The target is DnaK suppressor protein from Alphaproteobacteria: MSLGRTEVRSELLNDFASLMRQELEELAAQSATSAQSRQPVELDQQSVGRISRVDAMQVQALAQTVEKRRQARVALLHRALRKIETGEYGVCEGCEEDIAEGRLRVDPAARHCVRCAEHAR

The starting design is a 70-residue minibinder: NDDDAFDALDADIEDPAVLDLMIERLKTRIQDYFLLLIITKRRGDKEKFRKFEAIYNRKVRNYNKAIRKR

The binder's second helix lies across a site that includes a polar stretch around target Gln30 and Thr33, a hydrophobic patch at Leu62 and Val66, and a charged region surrounding Val106. All structures and binding effects here are computed, not measured, and may be mistaken. Each variant is compared with the parent, the best design so far, and its substitutions carry forward only if it improves the prediction.

## Variant 1

What would you expect from changing binder arginine 25 to glutamine, tyrosine 33 to phenylalanine, leucine 36 to valine and arginine 43 to glutamine?

Prediction: Probably weaker binding. In the parent, Arg25 forms a salt bridge with target Glu23, and Tyr33 hydrogen-bonds to target Gln30. Removing that charge and hydroxyl may hurt, but the variant cannot be placed reliably enough to tell.

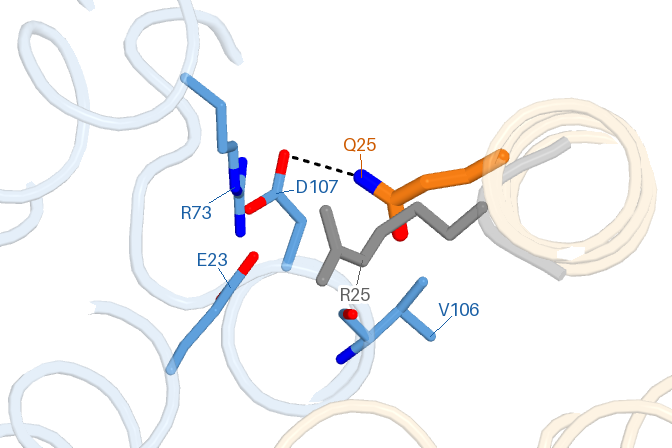
Arginine 25 (gray) to glutamine (orange), with target Glu23, Arg73, Val106 and Asp107 in blue. The close-ups each come from a single predicted structure, whose polar contacts are dashed; the text goes by what most predictions agree on, which may be fewer bonds.

## Variant 2

Suppose we change alanine 17 to glycine, arginine 42 to glutamine, arginine 43 to lysine and phenylalanine 52 to tyrosine. Is that an upgrade?

Prediction: Yes, and this becomes the parent. Binder Tyr52 and Lys48 gain hydrogen bonds to target Thr33, while Lys43 preserves the bond to its backbone. Gln42 trades a salt bridge with target Asp55 for contact with Ile51. The added bonds may help, though no substitution is isolated.

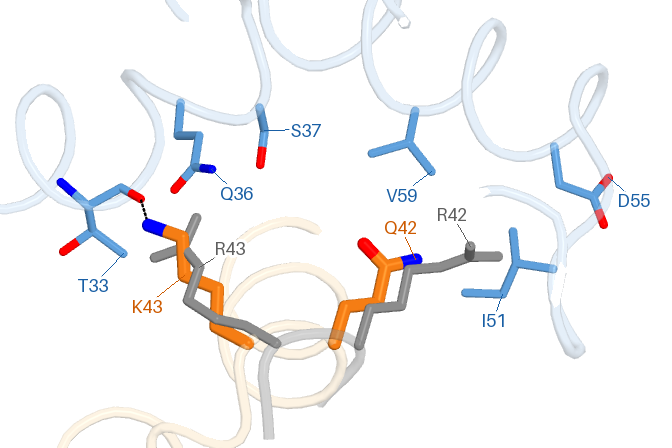
Arginine 43 to lysine and arginine 42 to glutamine, with target Thr33, Ile51 and Asp55.

## Variant 3

With phenylalanine 6 to tryptophan, aspartate 32 to methionine, leucine 35 to isoleucine and isoleucine 38 to serine, does binding match, exceed or fall short of the parent's?

Prediction: It falls short. Met32 still touches target Val66 but cannot pair with the charge of Arg69, and Trp6 loses contact with target Pro108. Either loss could contribute.

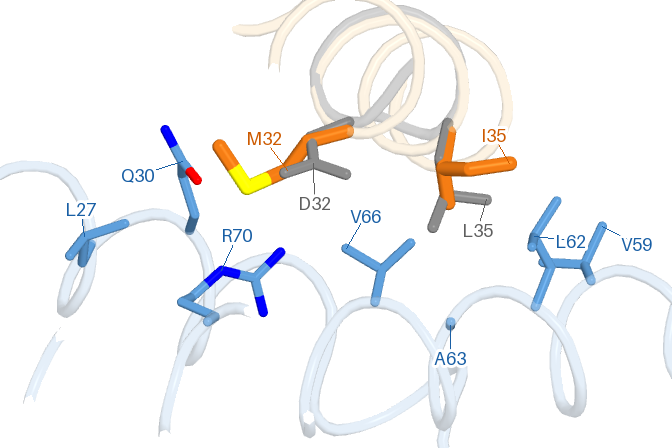
Leucine 35 to isoleucine and aspartate 32 to methionine, with target Leu62, Ala63 and Val66.

## Variant 4

What should leucine 35 to tryptophan do to binding, if anything?

Prediction: Probably weaken it. Leucine rests against target Leu62, Ala63 and Val66, whereas tryptophan misses Ala63. Both are hydrophobic, so the large ring may simply fit this patch poorly.

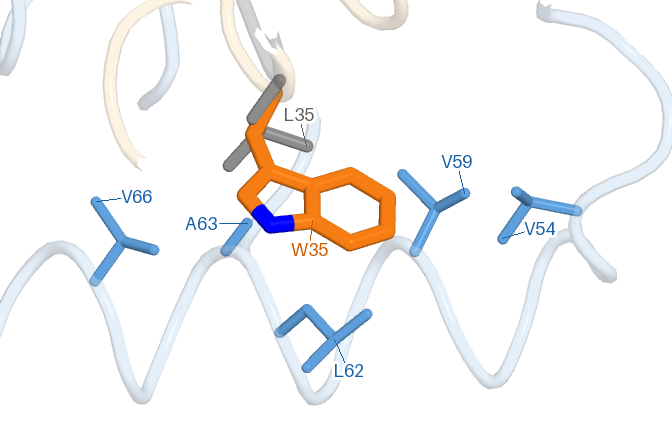
Leucine 35 to tryptophan, with target Leu62, Ala63 and Val66.

## Variant 5

Would phenylalanine 6 to leucine, glycine 17 to tyrosine and isoleucine 39 to threonine be an upgrade?

Prediction: No, a large downgrade. Tyr17 reaches target Val114 and Thr39 hydrogen-bonds to target Ser37, but packing against target Ser34 and Pro108 is lost. A new hydrogen bond may not repay the loss of close nonpolar contact.

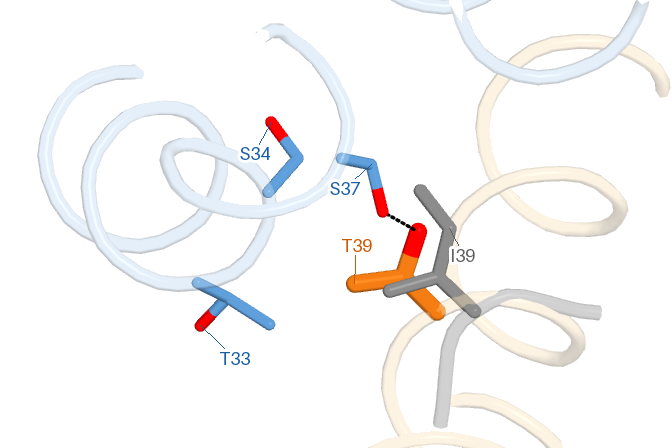
Isoleucine 39 to threonine, with target Thr33, Ser34 and Ser37.

## Variant 6

Does phenylalanine 6 to methionine retain, exceed or fall short of the parent's binding?

Prediction: It roughly retains it, and the parent stays. Methionine gives up the ring's contact with target Pro108 and finds no lasting replacement, suggesting that this contact matters little.

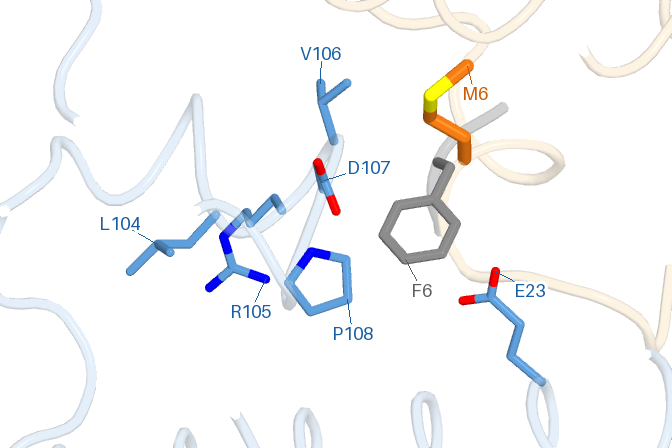
Phenylalanine 6 to methionine, with target Arg105, Val106 and Pro108.

## Variant 7

How might binding respond to leucine 21 to aspartate, glutamine 42 to arginine, lysine 43 to glutamine and tyrosine 52 to phenylalanine?

Prediction: It probably weakens greatly. Asp21 forms a salt bridge with target Arg103, but abandons Val106 and sits near the like charge of Asp107. Binder Phe52 also cannot hydrogen-bond to target Thr33, so several costs may add up.

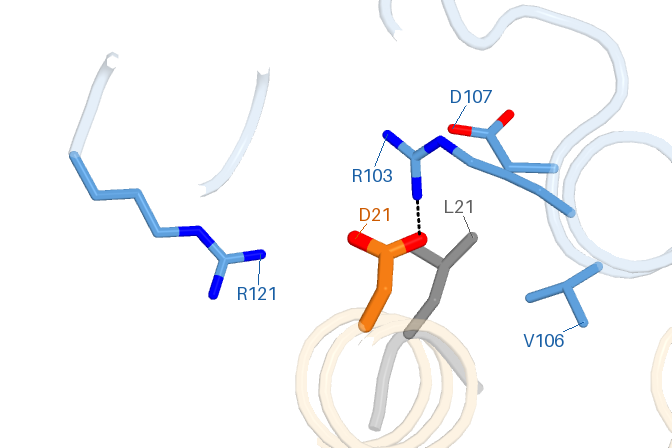
Leucine 21 to aspartate, with target Arg103, Val106 and Asp107.

## Variant 8

Suppose we change tyrosine 33 to glutamine. Does binding benefit?

Prediction: No, it is a downgrade. Tyrosine both lies against target Gln30 and hydrogen-bonds to it, while glutamine makes no persistent contact. Polarity without the ring's reach appears insufficient.

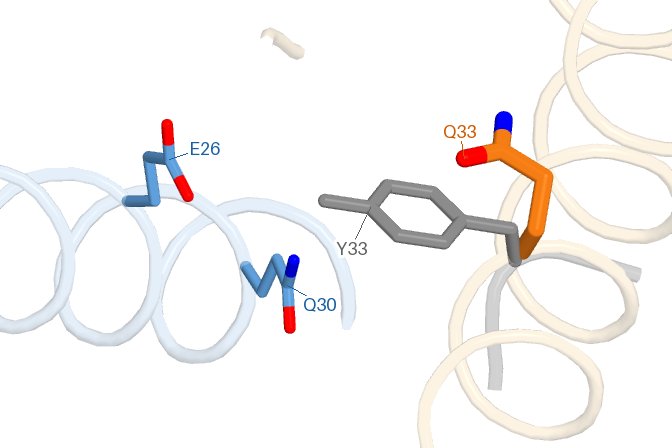
Tyrosine 33 to glutamine, with target Glu26 and Gln30.

## Variant 9

Does combining alanine 5 to tyrosine, aspartate 32 to tyrosine and isoleucine 39 to glutamine match, beat or trail the parent?

Prediction: It trails far behind. No dependable bound structure emerges to explain why. One suspect is the removal of binder Asp32, whose negative charge pairs with target Arg69.

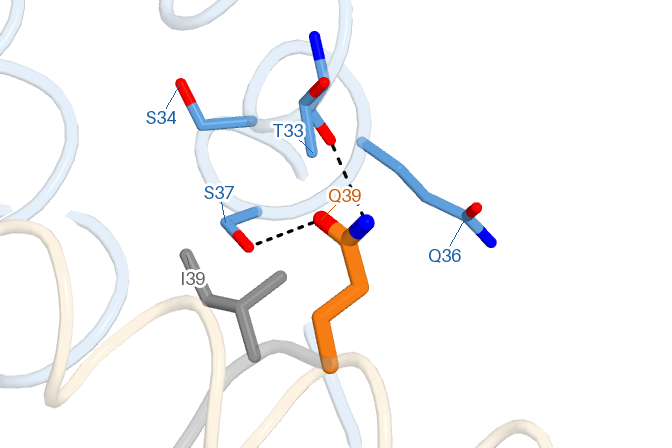
Isoleucine 39 to glutamine, with target Ser34 and Ser37.

## Variant 10

What would you expect tyrosine 52 to arginine to do to binding?

Prediction: Probably weaken it sharply. Arginine loses the hydrogen bond to target Thr33, and binder Tyr33 also lets go of target Gln30. The Tyr52 ring may help organize this whole part of the interface.

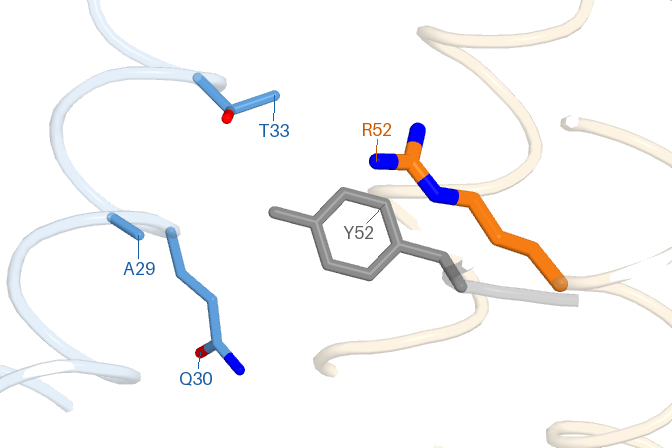
Tyrosine 52 to arginine, with target Ala29, Gln30 and Thr33.

## Variant 11

Take arginine 25 to lysine, aspartate 32 to tryptophan, leucine 36 to histidine and lysine 43 to histidine. Is this an upgrade?

Prediction: No, a steep downgrade. The parent's residues here supply salt bridges to target Glu23 and Arg69, plus contacts with Gln30 and Thr33. Disturbing them together may be too much, though the variant's placement is too uncertain to say.

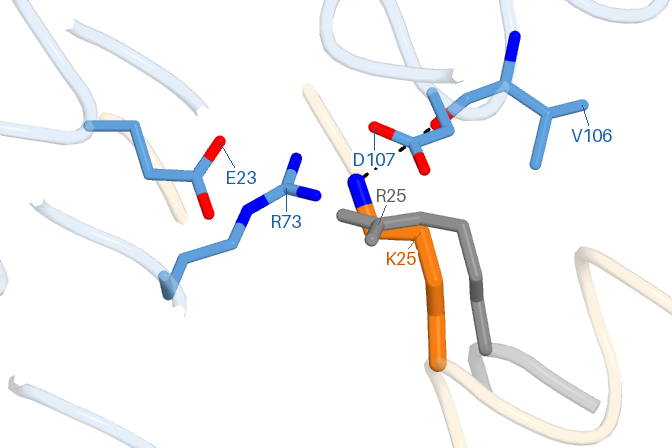
Arginine 25 to lysine, with target Glu23, Arg73, Val106 and Asp107.

## Variant 12

Does leucine 35 to valine retain, exceed or fall short of the parent's binding?

Prediction: It exceeds it, and Val35 joins the parent. Valine keeps contact with target Leu62 and Val66 while dropping Ala63. The contacts alone do not explain the gain, but a compact side chain may let the helices settle together more easily.

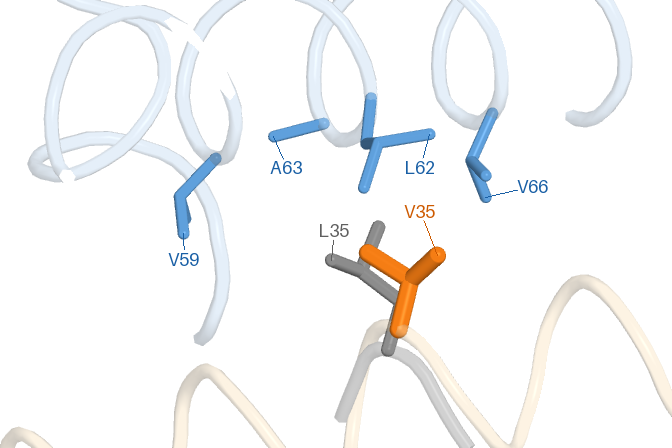
Leucine 35 to valine, with target Leu62, Ala63 and Val66.

## Variant 13

What happens to binding with arginine 25 to lysine, leucine 36 to phenylalanine and threonine 40 to serine?

Prediction: It probably becomes much weaker. The parent's Arg25 bridges target Glu23 and Asp107, which lysine's smaller charged tip may not manage. Phe36 could also crowd target Gln30. Without a trustworthy model of the complex, both remain guesses.

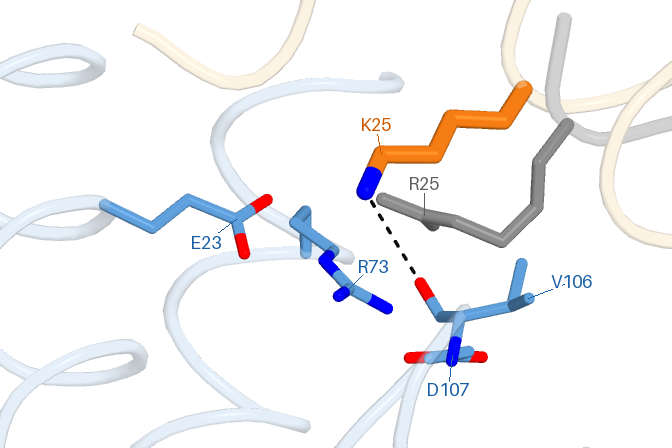
Arginine 25 to lysine, with target Glu23 and Asp107.

## Variant 14

Would leucine 21 to isoleucine, isoleucine 39 to methionine, lysine 48 to arginine and lysine 51 to methionine improve binding?

Prediction: No, they are a major downgrade. Met39 adds contact with target Ala63, but two salt bridges disappear: binder Lys51 to target Glu26, and binder Arg25 to target Glu23. Those losses plausibly outweigh the extra packing.

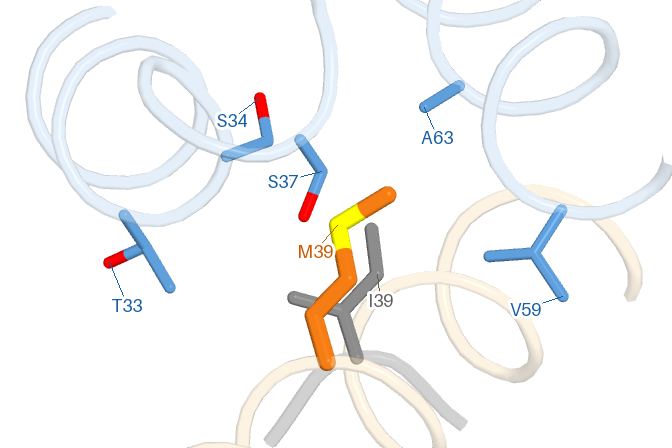
Isoleucine 39 to methionine, with target Ser34, Ser37 and Ala63.

## Variant 15

With leucine 21 to phenylalanine, glutamate 53 to asparagine and tyrosine 56 to arginine, does the variant match, beat or trail the parent?

Prediction: It beats it, and all three carry forward. Phe21 meets target Arg103, Val106 and Asp107, as leucine does, while binder positions 53 and 56 stay off the interface. Elsewhere, binder Ala5 gains contact with target Phe16 and Pro108. The first helix may sit better, but no single substitution can take the credit.

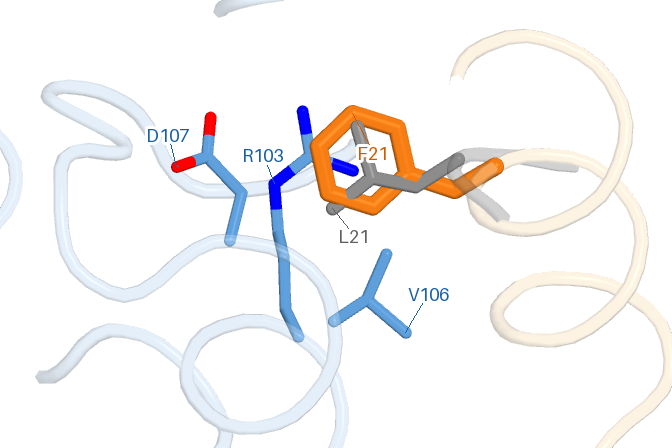
Leucine 21 to phenylalanine, with target Arg103, Val106 and Asp107.

## Variant 16

What would you expect from alanine 5 to glutamine, aspartate 10 to asparagine and valine 18 to isoleucine?

Prediction: Probably weaker binding. Asn10 gains hydrogen bonds to the backbone of target Arg105 and Val106, but binder Phe6 loses its own backbone bond there. Gln5 leaves target Phe16 and Pro108 for Leu19, perhaps because alanine's nonpolar spot suits a long polar side chain poorly.

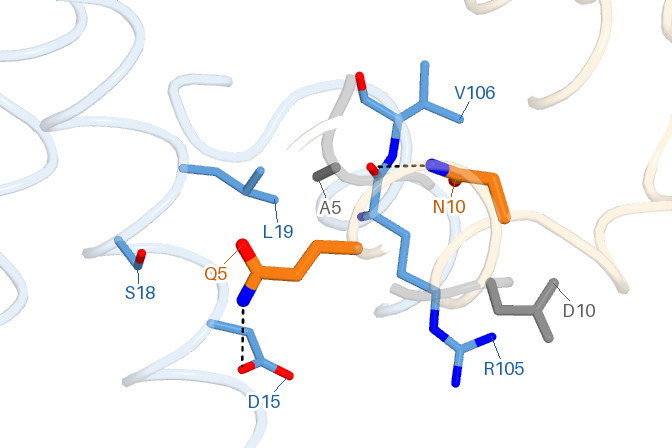
Alanine 5 to glutamine and aspartate 10 to asparagine, with the old binder overlaid on the new pose and target Leu19, Arg105 and Val106 shown.

## What this target wants

Variant 15 is the best design overall, predicted to bind far better than the start, with a confidently modelled interface: NDDDAFDALDADIEDPGVLDFMIERLKTRIQDYFVLLIITKQKGDKEKFRKYNAIRNRKVRNYNKAIRKR

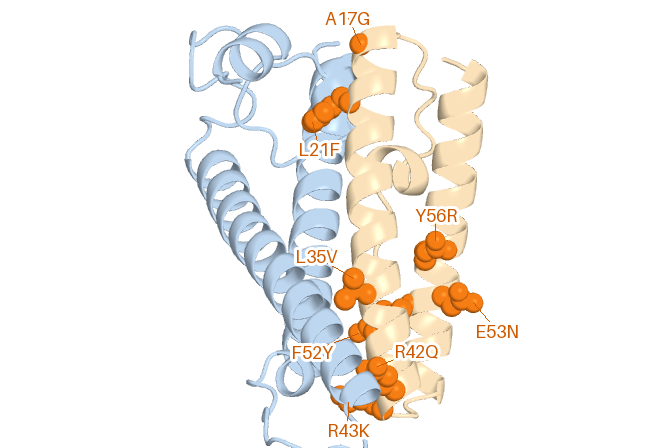
The final complex, with the target pale blue, the binder pale orange and side chains changed from the start as orange spheres.

The predictions favor a second helix that mixes packing with matched charges. It carries a hydrophobic residue at 21 against target Val106, compact valine at 35 against target Leu62 and Val66, and isoleucine at 39 beside target Ser34 and Ser37. Binder Arg25 and Asp32, with Lys51 on the third helix, pair with target Asp107, Arg69 and Glu26 respectively, though none of these charges is tested alone.

Around target Gln30 and Thr33, the models prefer tyrosines at binder positions 33 and 52, each offering a ring and a hydroxyl, supported by hydrogen bonds from Lys43 and Lys48. Single substitutions argue against tryptophan at 35, glutamine at 33 and arginine at 52. Combined ones suggest, less firmly, avoiding a negative charge at 21 and any trade of salt bridges for extra bulk.